User: The target is an Lrp/AsnC family transcriptional regulator from TACK group archaea, possibly just one domain of it.

Target sequence: MAIVVFILIQTAPGKANAVVEAIRKIEGVKEAYLVTGPYDIIAKIEVADLEELKELVLAKVHTIEGVVRTLTCITV

Starting binder, an 86-residue minibinder: SNENRKKTKRIIKKFVKFLKENGISEKTIKKATRYATKFLEAYLNGDPEARIYLAELQAVANGLEDVEDSRILEEAILDMLILAMQ

The predicted pose of the binder on its target:
Amino acid sequence: MAIVVFILIQTAPGKANAVVEAIRKIEGVKEAYLVTGPYDIIAKIEVADLEELKELVLAKVHTIEGVVRTLTCITV
Amino acid sequence: SNENRKKTKRIIKKFVKFLKENGISEKTIKKATRYATKFLEAYLNGDPEARIYLAELQAVANGLEDVEDSRILEEAILDMLILAMQ
Repeated sequence: MAIVVFILIQTAPGKANAVVEAIRKIEGVKEAYLVTGPYDIIAKIEVADLEELKELVLAKVHTIEGVVRTLTCITV
Repeated sequence: SNENRKKTKRIIKKFVKFLKENGISEKTIKKATRYATKFLEAYLNGDPEARIYLAELQAVANGLEDVEDSRILEEAILDMLILAMQ
């Protein structure tokens, strides 16, 4: 069964458009949107387990140029 | 339960060790460990307030001025969750 997660992403100034396009290409990302507020992007992610979630967040999202911080919201 | 207390201690030991090895300040480790312990005790006992303690722990990570320290604590939280849910 899949784990549904929303990731909030803060980007460096001027990087949000490039980051959201990169986020959308990651396997497991279902949707990603530029948003207003203290974070610049919200992404909906489906992963098989927490190890996959960790890899996605740390190795795939944080490594995109322009990603500053993330907040991982796991559905309950 | 005594098994839940033992599991909590094992996970917290690993959580603290990882943070120390990655240079996180003792002040931050103490604060993060308090919320991590509350989360683990609540989660392993089926307490619905577990999510509140996890949110507090995540807020500690996001409130750190140092972006790299924030990422390190995020990793520690994910490792903790993986162990708790085994």

What is the site like?

Reply: It spans a helical face of the target, including Leu50, Lys54, Leu58 and His62, and a strand running from Val68 to Ile74, with Tyr39 on a nearby loop. The binder meets it with its third and fourth helices and the loop between them. All structures and mutation effects here are inferred from computer predictions, not measured.

User: What happens to the binder with arginine in place of Glu56 and glutamine in place of Asn62?

Reply: Both sit in helix 3. Glu56 has no steady target contact, while Asn62 hydrogen-bonds to target Tyr39, Arg69 and the Thr70 backbone. The variant is predicted to stabilize the complex and becomes the parent sequence. Gln62 keeps those bonds and also packs against target Leu71. Its extra reach may explain the gain, though Arg56, still without contacts, could contribute.

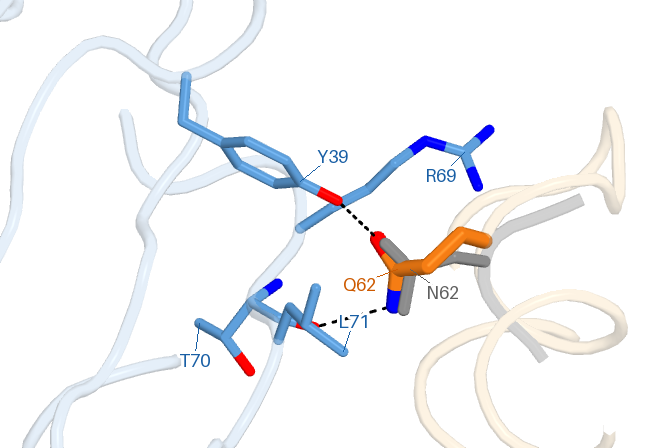
Glutamine (orange) in place of Asn62 (gray), with target Tyr39, Arg69, Thr70 and Leu71 (blue). These views use one predicted model apiece and draw its polar contacts as dashes; some don't hold up in repeat predictions, and the text doesn't count them.

User: And serine in place of Ala61, aspartate in place of Glu74 and methionine in place of Leu81?

Reply: Ala61 grazes target Arg69. In helix 4, Glu74 hydrogen-bonds to target His62 and Thr70, and Leu81 brushes target Leu50 and Ile74. This combination is computed to be unfavorable. Met81 packs more closely, but Asp74 loses those hydrogen bonds, probably because it is too short.

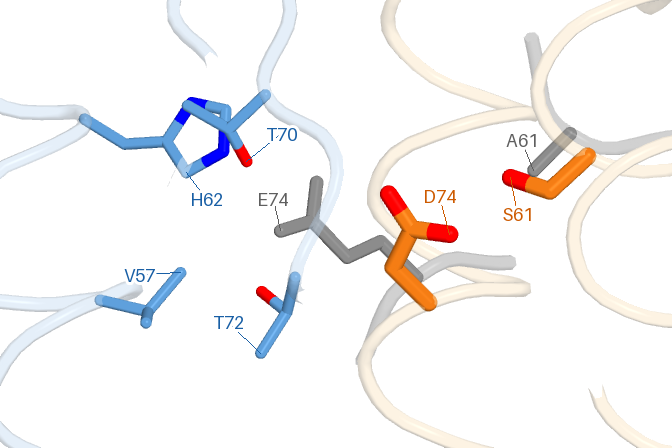
Aspartate in place of Glu74 and serine in place of Ala61, with target His62 and Thr70.

User: What about glutamate in place of Asp79 and methionine in place of Ile82?

Reply: Asp79 forms a salt bridge with target Lys54, and Ile82 rests on target Leu50, Glu51 and Lys54. The pair is predicted to destabilize the complex strongly. The bridge survives, but Met82 touches only Glu51, and binder Glu74 loses its hydrogen bonds. Branched isoleucine may seat this helix better than flexible methionine.

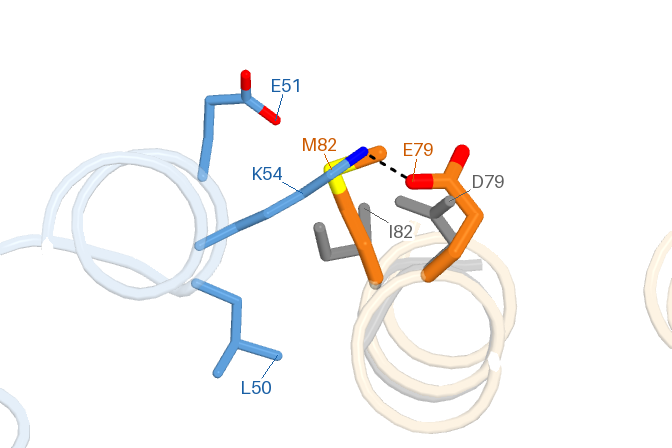
Methionine in place of Ile82 and glutamate in place of Asp79, with target Leu50, Glu51 and Lys54.

User: Arginine in place of Glu65, glutamate in place of Ser70 and phenylalanine in place of Leu78?

Reply: Loop residue Glu65 bonds to target Arg69 through its backbone, Ser70 hydrogen-bonds to that same arginine, and Leu78 lies against target Lys54 and Val57. The computed effect is about neutral. Arg65 keeps the backbone bond, Glu70 gains a salt bridge to Arg69, and Phe78 adds target Leu53, Leu58 and Thr72. Lost packing at binder Glu74 and Ile82 may offset these gains.

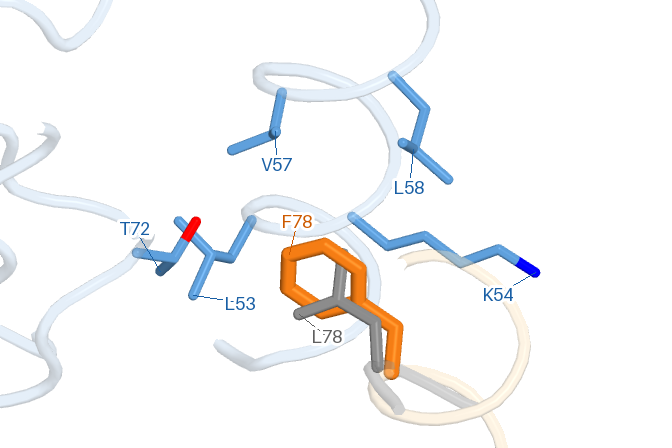
Phenylalanine in place of Leu78, with target Leu53, Lys54, Val57, Leu58 and Thr72.

User: Threonine in place of Ser70, histidine in place of Arg71 and asparagine in place of Glu75?

Reply: Ser70 bonds to target Arg69, and Arg71 leans on target His62. Glu75 packs on target Leu58 and Lys54, forming a salt bridge with the lysine. The result is computed to be highly unfavorable, with no reliable placement of the binder. Losing the charge pair is one possible cause.

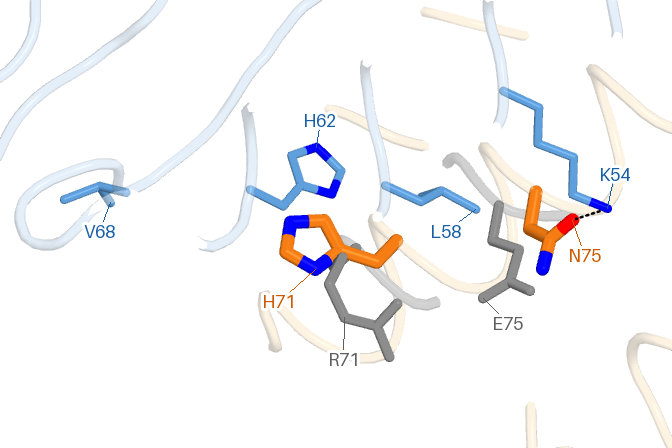
Asparagine in place of Glu75 and histidine in place of Arg71, with target Lys54, Leu58 and His62.

User: How about arginine in place of Gln58, alanine in place of Glu65 and histidine in place of Leu81?

Reply: Gln58 packs on target Leu71 and hydrogen-bonds to the target's Thr72 backbone. Glu65 makes its backbone bond, and Leu81 only light contact. These mutations are predicted to destabilize the complex greatly, leaving its geometry uncertain. Arginine may fit poorly against the strand, or histidine may be too polar for its greasy surroundings.

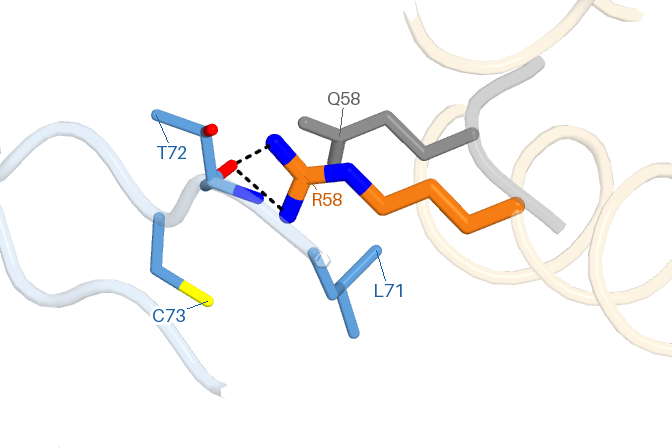
Arginine in place of Gln58, with target Leu71, Thr72 and Cys73.

User: Tyrosine in place of Leu64, and phenylalanine in place of both Leu81 and Ile82?

Reply: Leu64's backbone bonds to target Arg69, while Leu81 and Ile82 adjoin target Leu50. This set is computed to be very unfavorable. Tyr64 retains the bond and Phe81 packs on target Ile74, but Phe82 trades target Glu51 and Lys54 for Ile3, keeping Leu50. The rings may be too bulky for the original fit.

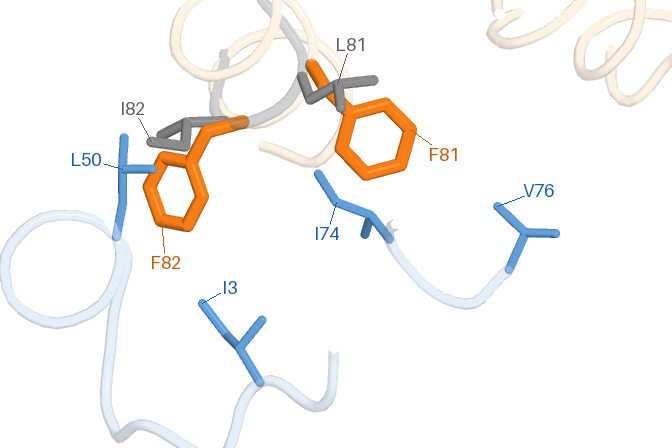
Phenylalanine in place of Ile82 and Leu81, with the old binder overlaid on the new pose, near target Ile3, Leu50 and Ile74.

User: Proline in place of both Glu65 and Val67, and aspartate in place of Ser70?

Reply: All three contact target Arg69: Glu65 by its backbone, Val67 by packing and Ser70 by a hydrogen bond. This variant is predicted to stabilize the complex, so it becomes the parent sequence. Pro65 keeps the backbone bond, Pro67 packs on target Val68 and Arg69, and Asp70 forms a salt bridge with Arg69. The prolines may stiffen the loop and the start of helix 4. Glu70 made a similar bridge without net gain, so the charge alone may not explain it.

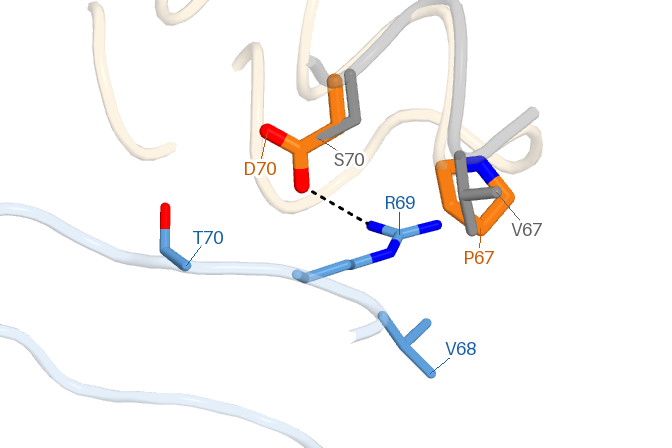
Proline in place of Val67 and aspartate in place of Ser70, with target Val68, Arg69 and Thr70.

User: Lysine in place of Glu3, arginine in place of Lys13 and valine in place of Thr33?

Reply: These lie in helices 1 and 2, without steady target contacts. Predicted stability is essentially unchanged, and the new residues also stay clear of the target.

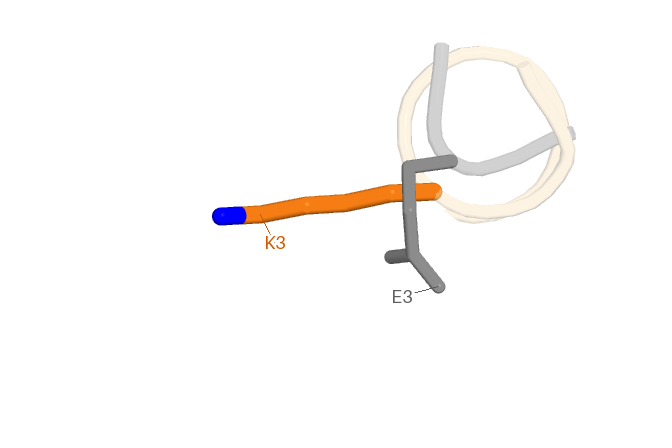
Lysine in place of Glu3, with no target residue nearby.

User: Leucine in place of Asn2, methionine in place of Phe15 and serine in place of Asp47?

Reply: None of these helix 1 and loop residues holds the target. The variant is computed to be about level with the parent sequence, probably because the replacements make no lasting contact either.

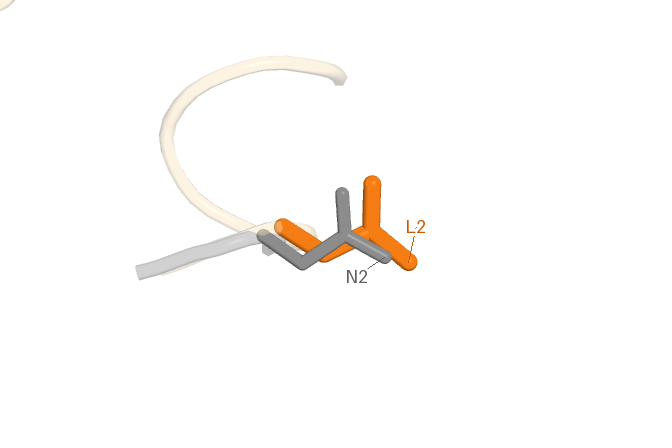
Leucine in place of Asn2, away from the target.

User: Serine in place of Arg71, glutamine in place of Asp79 and methionine in place of Leu81?

Reply: Arg71 covers target His62, Asp79 pairs with target Lys54, and Leu81 skims target Leu50 and Ile74. A large destabilization is predicted, and no dependable pose emerges. Serine is probably too small to cover the histidine, and neutral glutamine cannot form a salt bridge.

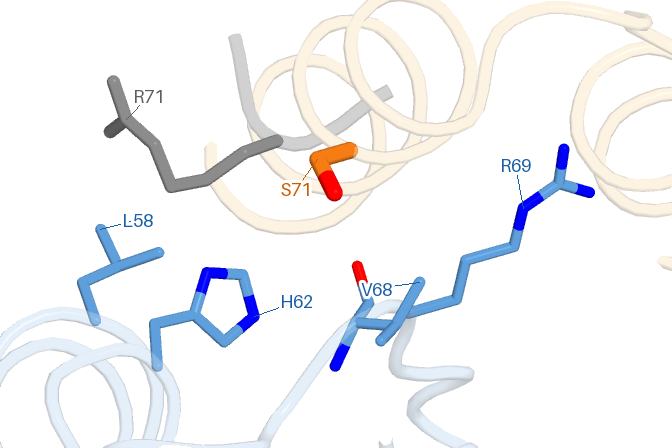
Serine in place of Arg71, with target Leu58, His62, Val68 and Arg69.

User: Methionine in place of both Phe15 and Phe39?

Reply: Neither phenylalanine, in helices 1 and 2, steadily touches the target. The pair is computed to make little difference, and neither methionine joins the interface.

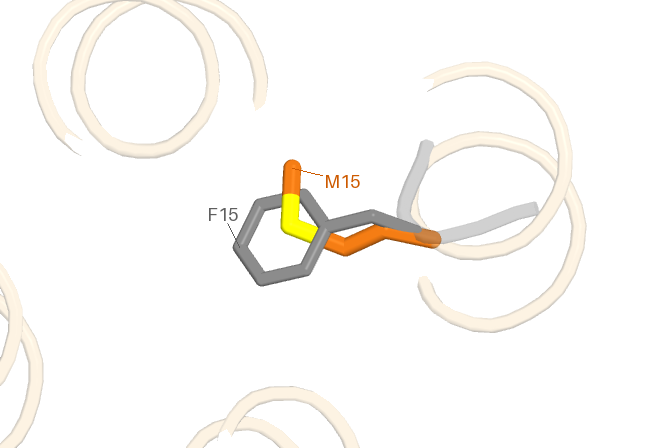
Methionine in place of Phe15, with no target residue in range.

User: Tryptophan in place of Arg71, arginine in place of Glu75 and phenylalanine in place of Leu81?

Reply: Arg71 rests on target His62, Glu75 bridges to target Lys54, and Leu81 makes glancing contact. Together the mutations are predicted to destabilize the complex severely. Trp71 bonds to His62 and adds packing on target Val57 and Leu58, yet the Lys54 bridge from position 75 and binder Glu74's hydrogen bonds disappear. Arg75 may also repel the lysine.

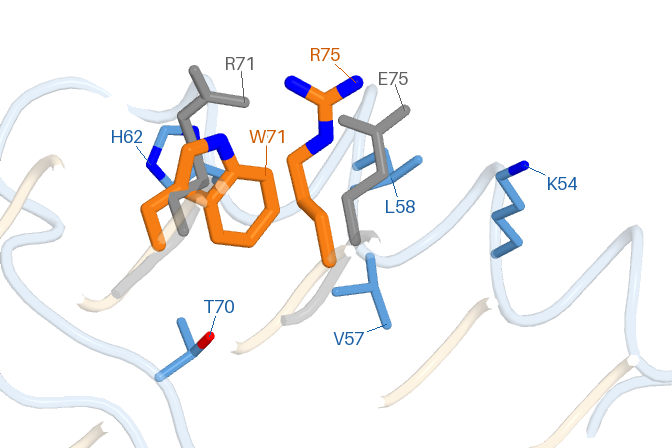
Tryptophan in place of Arg71 and arginine in place of Glu75, with target Lys54, Val57, Leu58 and His62.

User: Asparagine in place of Glu75 with phenylalanine in place of Leu81?

Reply: Glu75 contacts target Lys54 and Leu58, and Leu81 sits loosely by target Leu50 and Ile74. The computed outcome is strongly unfavorable. Asn75 keeps only Leu58, Phe81 packs on Ile74, and binder Glu74's bonds again vanish. The missing acid is a plausible cause, but Phe81 also appears only in unfavorable variants.

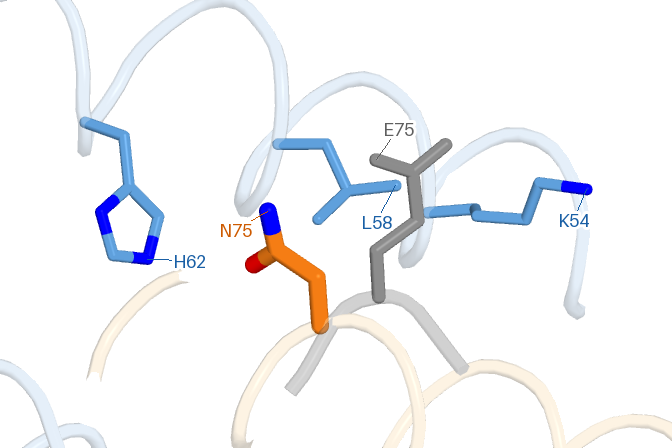
Asparagine in place of Glu75, with target Lys54, Leu58 and His62.

User: Isoleucine in place of Arg51 and histidine in place of Gln62?

Reply: Arg51, in helix 3, grazes target Val76, while Gln62 engages target Tyr39, Arg69, Thr70 and Leu71. This is predicted to destabilize the complex markedly. Ile51 packs on Val76, and His62 of the binder keeps Tyr39 and Arg69 but loses Thr70 and Leu71. A rigid ring may not reach the strand as the amide does.

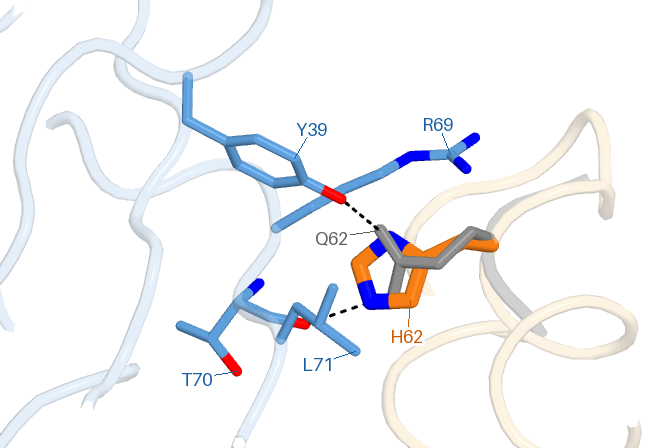
Histidine in place of Gln62, with target Tyr39, Arg69, Thr70 and Leu71.

User: Serine in place of Arg71 and tyrosine in place of Glu74?

Reply: Both old residues contact target His62, and Glu74 also bonds to target Thr70. The variant is computed to be far less favorable, and the binder's position becomes uncertain. Serine likely gives up the packing, while tyrosine may be too large to replace the carboxylate.

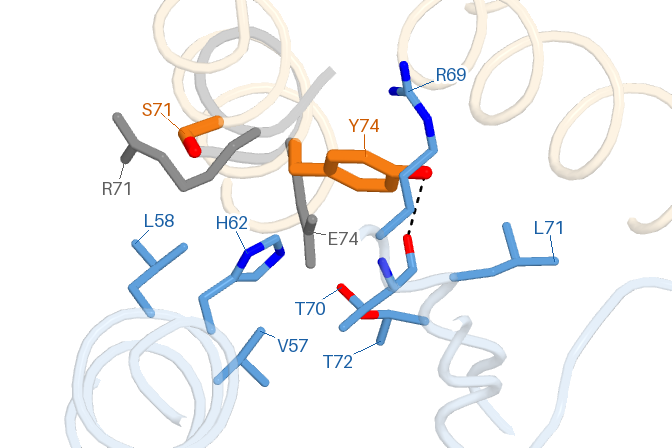
Tyrosine in place of Glu74 and serine in place of Arg71, with target His62 and Thr70.

User: Which design comes out best, and what does this target want?

Reply: The best carries Arg56, Gln62, Pro65, Pro67 and Asp70, and is predicted to form a more stable complex than the start, with a confidently modelled interface.

Final sequence: SNENRKKTKRIIKKFVKFLKENGISEKTIKKATRYATKFLEAYLNGDPEARIYLARLQAVAQGLPDPEDDRILEEAILDMLILAMQ

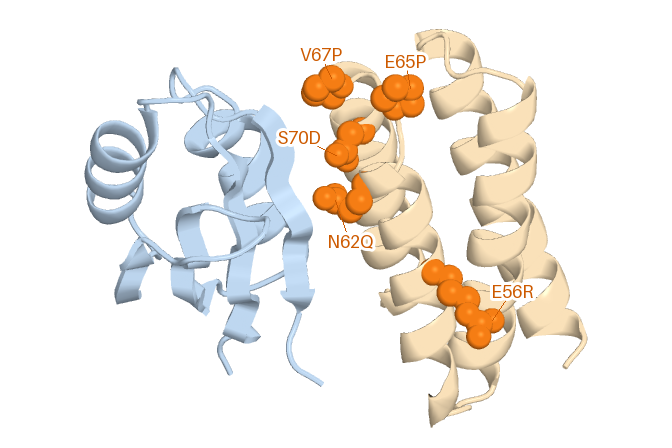
The final complex, with the target pale blue, the binder pale orange and mutated side chains as orange spheres.

The predictions favor glutamines at binder positions 58 and 62 against the target strand, and a proline-containing turn with Asp70 around target Arg69. Along helix 4, they favor long Arg71 and Glu74 at target His62, acidic Glu75 and Asp79 at target Lys54, and aliphatic Leu78, Ile82 and Met85 over the patch from target Leu50 to Lys54.

They disfavor shortening or replacing Glu74, removing the acids facing Lys54, and putting rings at 62, 81 or 82, although mutations came in groups, so individual blame is uncertain. The changes tried in helices 1 and 2 matter little.